# Nanobody mutations at the interface with a C-C motif chemokine 17-like protein

The target was C-C motif chemokine 17-like, from Unidentata.

Target sequence: MASLKTTLLMALILAVFYQQIEATCVTCPKECCFDVKKGLPIPRRNLDFYYKTSSECHLKAVVLVNKKGIPICANPQMSWVKKAMTVLPHKMNSS

Starting nanobody, numbered sequentially rather than by an antibody scheme: QVQLQESGGGLVQAGGSLRLTCALSERNYRIYAVGWFRQPPGKEREFVASLDVYDGDTHYTDSVKGRFTISRDNAENTLYLQMNSLKTEDTAVYYCAATASPRDSGDLDTEYWGQGTQVTVSS

Folding the sequences together gives this model.
Amino acid sequence: MASLKTTLLMALILAVFYQQIEATCVTCPKECCFDVKKGLPIPRRNLDFYYKTSSECHLKAVVLVNKKGIPICANPQMSWVKKAMTVLPHKMNSS
Amino acid sequence: QVQLQESGGGLVQAGGSLRLTCALSERNYRIYAVGWFRQPPGKEREFVASLDVYDGDTHYTDSVKGRFTISRDNAENTLYLQMNSLKTEDTAVYYCAATASPRDSGDLDTEYWGQGTQVTVSS
């Protein structure tokens, strides 16, 4: 017997499953960072969001995207980068 | 053009203090951030401290927190690094740096560097 509660539970399960598929990169771009920013920290007000490079990349980097849409490779071990990651939206790469 | 000139380096005993000065000179540029880097003997240049010109936000590398203080004098367009409780590991060439762009540009990644000043900390 398909009750309203059973239908709502199935919809919630499908929504969670759908969200997990979107959060997981099925085919990630092979765009890896070759190096990381070595200079002065970027003011957080000039940054929009961040994402992590593919786990297949040798260099484990974070990409900070500035307000102009320019991607900047950064070292996640730097304190200013860690601080930026606490306040910026994290975007999962999907393609 | 942006020009940076460091001064105040020298020889100092461990436990001592030293104040580095960086004179900034610019025409037709806007400065967004300023800071200090250092290059220890035989090592790559490393970040020390930075100051955001707009809101005054500061960052320090962990090894200098509580000992070094970055500050700026807007009237003299001068950047300072106060170095207290100096250790032999602080021996390096110290560079000041600035992030700047021309008036009509939005390039925030252009960095300008001084020539460096030697700091030597003896035991």

All structures and effects reported here were computed rather than measured, and remain plausible but untested predictions.

## CDR positions around target Leu40, Pro41 and the basic residues

The first variant, V34S, G35W, S50T and D52E, had weaker predicted binding than the starting nanobody, which remained the working design. Binder Val34 and Gly35 had grazed target Leu40, Ser50 had rested on target Pro41, and Asp52 had lain against target Pro43 while forming a salt bridge with Arg45. Larger side chains may have crowded this region, but the variant could not be placed reliably on the target.

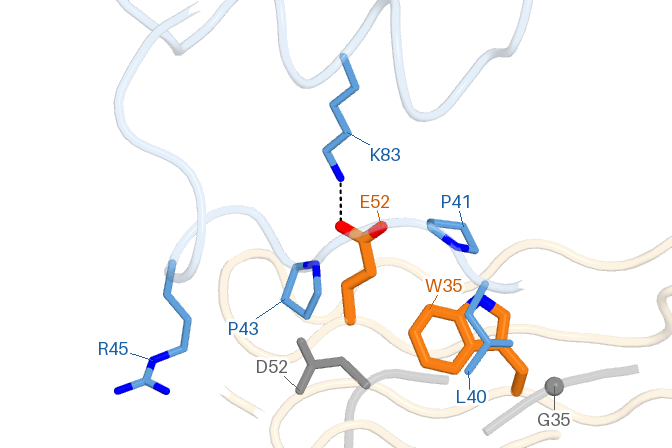
G35W and D52E near target Leu40, Pro41, Pro43 and Arg45, with old side chains gray, new ones orange and target residues blue. Here and below, any dashes link polar atoms that lie close in one sampled model; the text counts only contacts that most of the models share.

Combining G35V, D55S, H59A and A98I gave a large predicted loss. Binder His59 had packed against target Pro41, Trp80 and Lys83, a surface that alanine is probably too small to cover. The mutations at 35 and 98 also added branched side chains beside target Leu40, while binder Asp55 had no stable contact to lose. No dependable complex emerged to distinguish these effects.

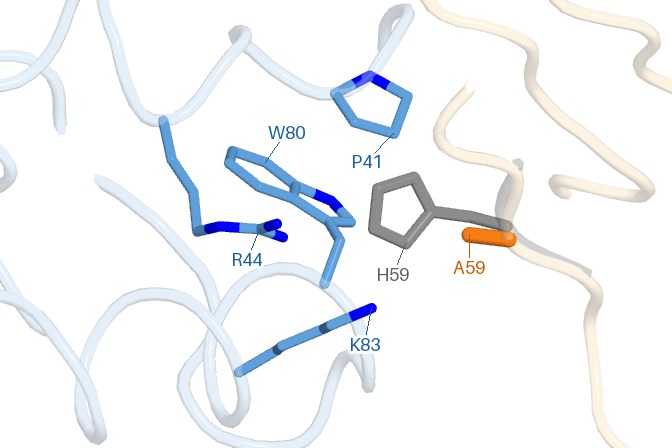
H59A overlaid on the earlier pose, with target Pro41, Trp80 and Lys83.

With A98L and E111Y in CDR3, predicted affinity decreased. Binder Glu111 had formed a salt bridge with target Lys37, lain against Gly39 and hydrogen-bonded to the Leu40 backbone, whereas binder Ala98 had only brushed Leu40. The new arrangement was uncertain, but tyrosine lacks the charge needed to pair with lysine.

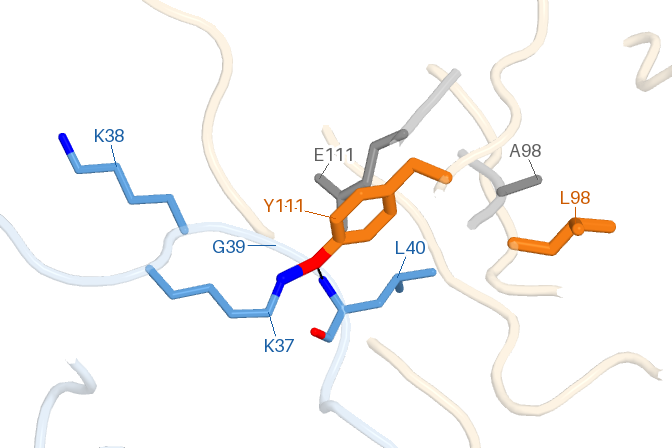
E111Y and A98L beside target Lys37, Gly39 and Leu40.

The pair D52Y and D107I was computed to be strongly unfavorable. It removed the carboxylate that paired binder Asp52 with target Arg45, along with that of binder Asp107 near target Lys68. Uncharged replacements probably suited these basic neighbors poorly, although their contacts could not be assigned.

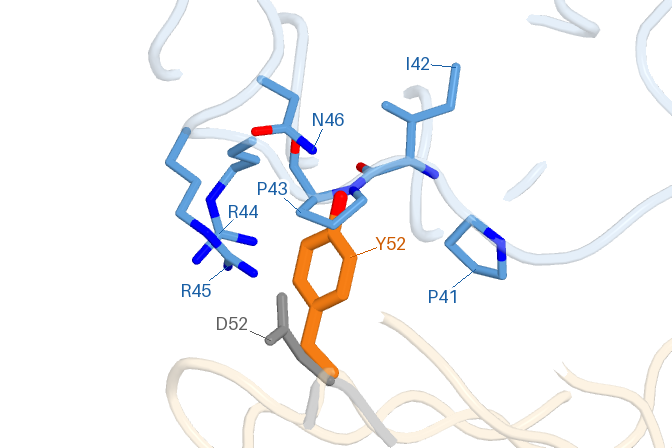
D52Y superimposed on the earlier pose, alongside target Pro41 through Asn46.

Predicted binding was much reduced by D57A, H59Y, A97P and G106I. Alanine could not maintain the salt bridges from binder Asp57 to target Arg44 and Lys83. The other mutations altered binder His59 against target Trp80, Ala97 against target Leu40, and Gly106, which had made a backbone hydrogen bond to target Lys68. With no credible pose, the loss could not be traced to one site.

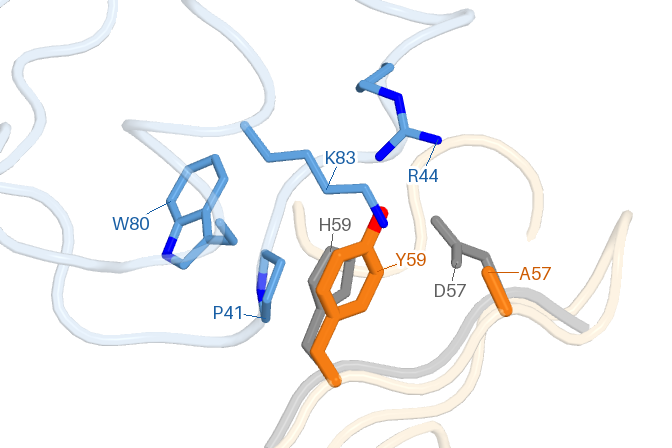
H59Y and D57A laid onto the earlier pose, with target Arg44, Trp80 and Lys83.

A variant carrying S50W, D57S, L108E and D109E had far weaker predicted binding and no well-defined placement. The charge facing target Arg44 and Lys83 was again removed, and tryptophan may have been too bulky where serine had met target Pro41. In CDR3, binder Leu108 had contacted target Asn46, and binder Asp109 had lain at the edge of target Lys37 and Ile72.

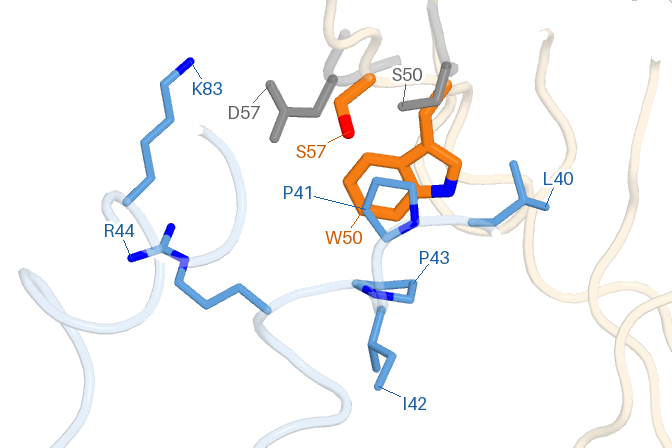
S50W and D57S with target Pro41, Arg44 and Lys83.

Together, S50T, D55K, A97D and G106I sharply decreased predicted affinity. The model did not settle on a complex, so the explanation rested on chemistry. A97D put a charge where alanine had packed against hydrophobic target Leu40, and D55K made CDR2 less acidic opposite a basic surface. Isoleucine at 106 may also have restricted the backbone that bonded to target Lys68.

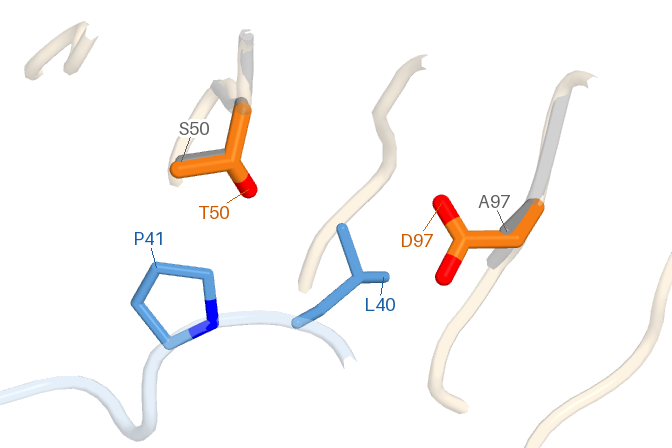
S50T and A97D overlaid on the earlier pose beside target Leu40 and Pro41.

The set A33P, D55A, G106R and D107R produced a large predicted loss. Binder Gly106 and Asp107 had both been next to target Lys68, so arginines there may have been repelled. Proline could also have distorted CDR1 where Ala33 had skimmed target Leu40. The modelled geometry was too uncertain to confirm either effect.

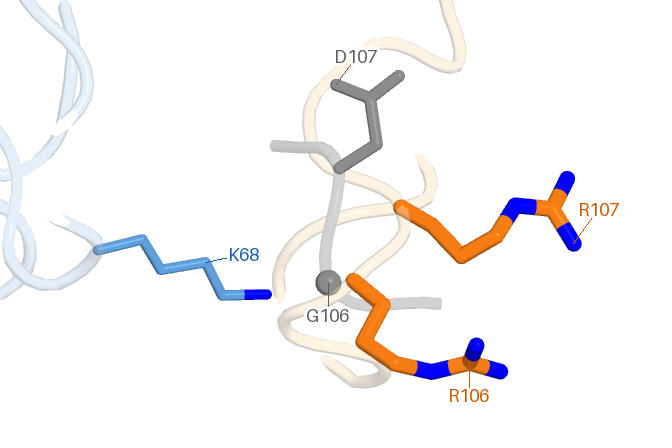
D107R and G106R placed on the earlier pose near target Lys68.

G35S with S50A was computed to be highly unfavorable, leaving the starting nanobody as the working design. These mutations added a small polar side chain near target Leu40 and removed a hydroxyl beside target Pro41. No reliable pose was obtained, and the original contacts did not explain so large an effect.

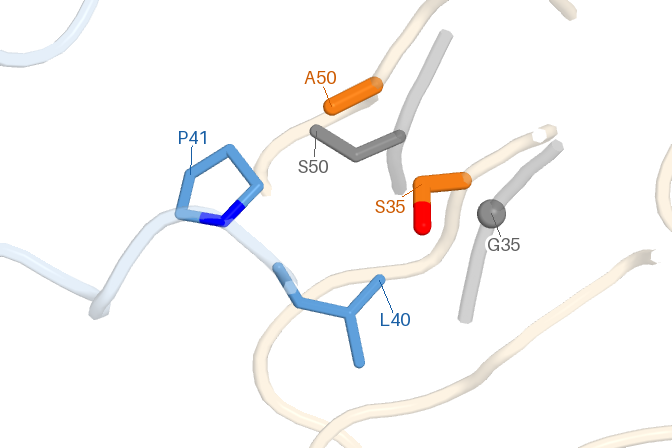
S50A and G35S next to target Leu40 and Pro41.

## CDR1 and CDR2 along target Leu40 to Arg45

Predicted binding improved with R30V and A33M, and this variant became the working design. Where binder Ala33 had scarcely reached target Leu40, Met33 packed against Leu40, Pro41 and Pro43, although binder His59 lost its contact with Pro41. A long, flexible, nonpolar side chain suits such a leucine and proline surface. Binder position 30 made no persistent contact before or after, making A33M the likelier contributor, though it was not tested alone.

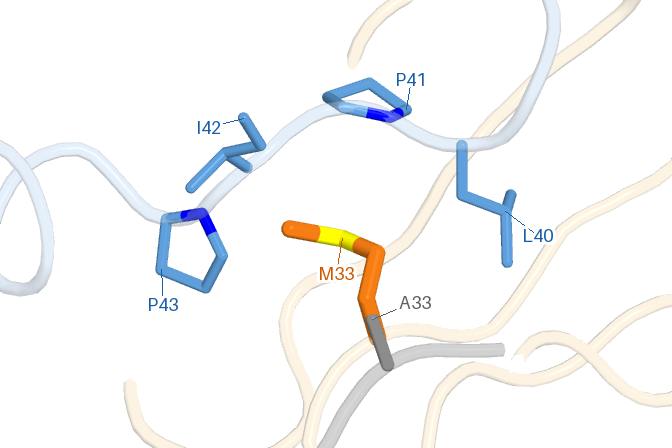
A33M with target Leu40, Pro41, Ile42 and Pro43.

Adding Y32P and S50D reduced predicted binding, and neither was kept. Binder Pro32 sat more firmly on target Pro43 than tyrosine had, and Asp50 still met target Pro41. Binder Asp55, His59 and Thr99 gained contacts with target Lys83, Ser79 and Pro43, respectively. However, binder Met33 lost target Leu40, and framework Phe47 lost target Pro41 and Met78. That nonpolar packing may have been worth more than the new contacts.

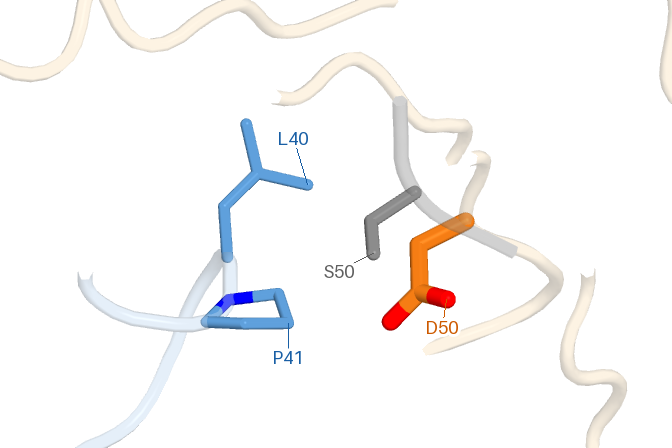
S50D beside target Leu40 and Pro41.

The combination D52T, D57Q, H59S and E111Y led to much weaker predicted binding, with no trustworthy pose. It neutralized the binder acids paired with target Arg45, Arg44, Lys83 and Lys37, and removed the ring lying against target Trp80. Such a broad loss of charge complementarity was a plausible cause.

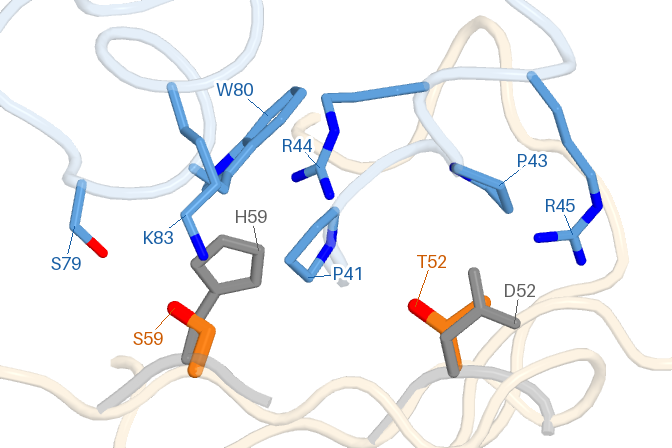
H59S and D52T superimposed on the earlier pose, with target Arg45, Trp80 and Lys83.

For Y32L and G35R, predicted affinity decreased steeply. Binder Tyr32 had made only glancing contact with target Pro43 and Arg45, as had Gly35 with target Leu40. The new contacts were unresolved, but arginine may have lacked room. Every variant that gave position 35 a side chain was computed to be unfavorable, though each carried other mutations.

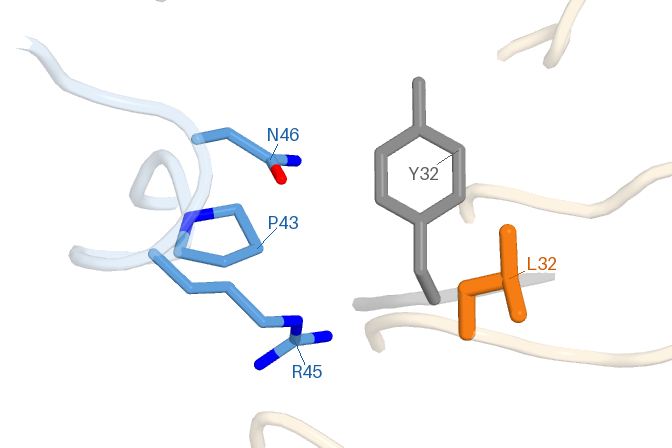
Y32L laid onto the earlier pose near target Pro43, Arg45 and Asn46.

Introducing M33H, D52N, Y54G and D107Y caused a large predicted loss, so the working design stayed as it was. Polar histidine replaced the methionine spanning target Leu40, Pro41 and Pro43. Target Arg45 was deprived of the charge of binder Asp52 and the ring of binder Tyr54, while Asp107 had by then been making a backbone hydrogen bond to target Lys68. Any of these changes could have contributed, and the binding mode was indeterminate.

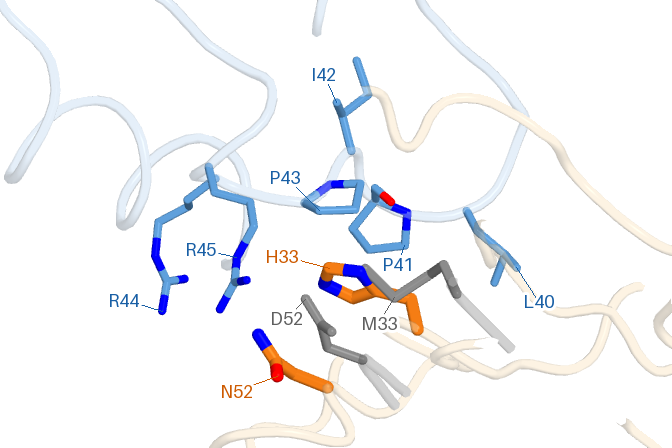
M33H and D52N alongside target Leu40 through Arg45.

## CDR3 and the surroundings of target Arg45 and Lys68

The variant with V34L, Y54E, T99P and L108E had stronger predicted binding and became the working design. Binder Glu54 preserved tyrosine's packing against target Arg45 and added a salt bridge. Binder Pro99 settled onto target Leu40, which threonine had only grazed, while position 34 remained peripheral. Binder Leu108 had lightly touched target Lys68, whereas Glu108 packed against target Ile42 and Ile72, hydrogen-bonded to Asn66 and made a backbone hydrogen bond to Lys37.

Elsewhere, binder Arg103 gained packing and a backbone hydrogen bond with target Asn46 but approached the like charge of Arg45, and binder Gly106 lost its bond to target Lys68. The added charge pairing and packing probably outweighed these costs.

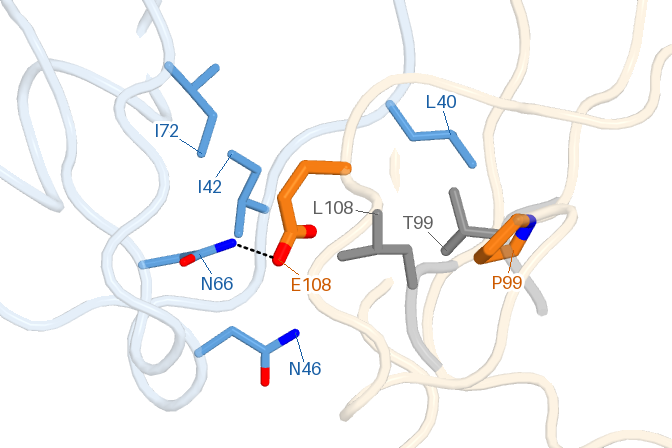
L108E and T99P, with the old binder laid onto the new pose, near target Leu40, Ile42, Asn66 and Ile72.

D52E, D55S, S105N and E108Q greatly reduced predicted binding and were not retained. Binder Glu52 kept the salt bridge to target Arg45 and reached Pro43, but Ser55 lost the bridge that Asp55 now made to that arginine. Binder Gln108 held none of glutamate's contacts.

New interactions linked binder Asn105, Tyr60, Asp107 and Asp109 to target Asn66, Ser79, Ile70 and Lys37, respectively. Against these, the binder lost Glu54's packing on target Arg45, Asp57's bridge to target Lys83 and His59's hydrogen bond to target Ser79. The pattern suggested a shift into a less complementary fit.

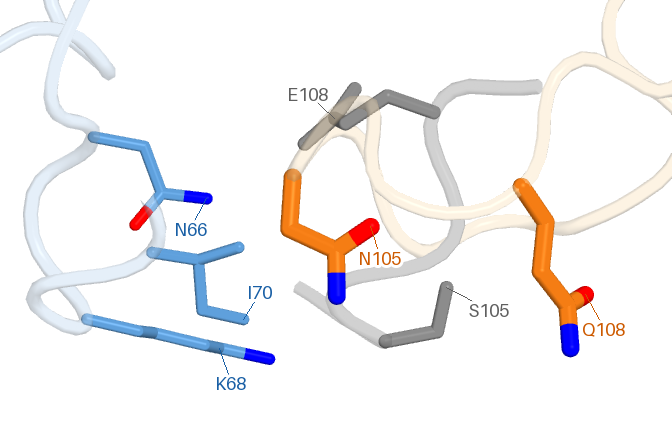
E108Q and S105N, with the old binder overlaid on the new pose, beside target Asn66, Lys68 and Ile70.

P99L with R103L was computed to be very unfavorable and was likewise dropped. Although larger than proline, binder Leu99 only skimmed target Leu40, Pro41 and Pro43. Binder Leu103 removed the like charge near target Arg45 but gave up the contacts with Asn46. Backbone hydrogen bonds from binder Asp104 and Gly106 to target Lys68 and Asn66 also disappeared, as did binder Asp55's bridge to Arg45, suggesting that CDR3 had been reshaped.

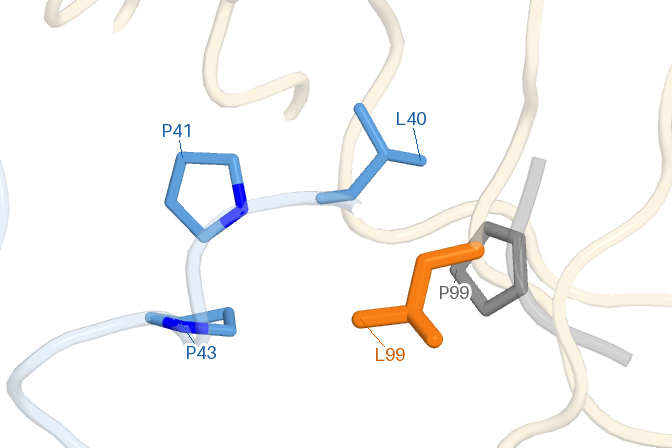
P99L with target Leu40, Pro41 and Pro43.

The mutations Y32D, D57E, P99S and D107E yielded a predicted gain and were carried forward. Binder Asp32 exchanged tyrosine's packing on target Pro43 for a salt bridge with Arg45. Binder Glu57 kept the bridge to target Arg44 but not to Lys83. Binder Ser99 still contacted target Leu40, so proline was not required there, and Glu107 only brushed target Lys68.

Target Lys68 also gained a salt bridge with binder Glu108 and regained its bond with Gly106. Binder Arg103 no longer lay near target Arg45 or hydrogen-bonded to Asn46, and binder Asp55 lost its bridge to Arg45. Better overall charge matching was a likely explanation, though no mutation was isolated.

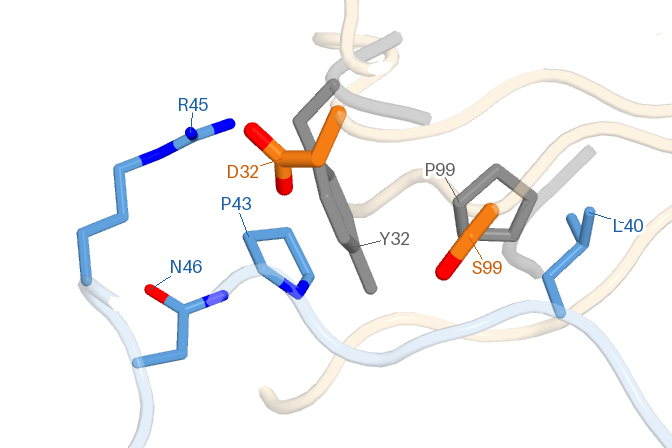
Y32D and P99S near target Leu40, Pro43 and Arg45.

## The whole interface

This last variant was the best overall, with far stronger predicted binding than the starting nanobody and a confidently modelled interface. It carried R30V, Y32D, A33M, V34L, Y54E, D57E, T99S, D107E and L108E.

Final sequence: QVQLQESGGGLVQAGGSLRLTCALSERNYVIDMLGWFRQPPGKEREFVASLDVEDGETHYTDSVKGRFTISRDNAENTLYLQMNSLKTEDTAVYYCAASASPRDSGEEDTEYWGQGTQVTVSS

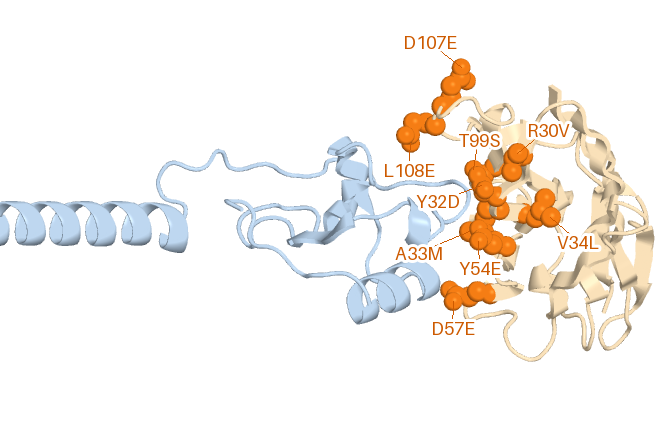
The final complex, with the target pale blue, the binder pale orange and side chains that differ from the start as orange spheres.

The predictions favored a largely nonpolar center over target Leu40, Pro41 and Pro43, supplied by binder Met33 and framework Phe37 and Phe47, with compact residues at 35, 50, 97 and 99. Around it they favored binder acids facing the target's basic residues: Asp32, Asp52 and Glu54 at Arg45, Glu57 at Arg44, Glu108 at Lys68, and Glu111 at Lys37. Binder His59 provided a ring against target Trp80 and Lys83 and a hydrogen bond to Ser79, while Gly106 made a backbone bond to target Lys68.

The predictions disfavored neutralizing the acids at binder positions 52, 57, 108 and 111, placing arginines near target Lys68, replacing binder Gly35, Ser50, His59 or Gly106, and putting bulky aliphatic residues at 98 or 99. Because every variant combined mutations, these preferences for individual positions remained inferences.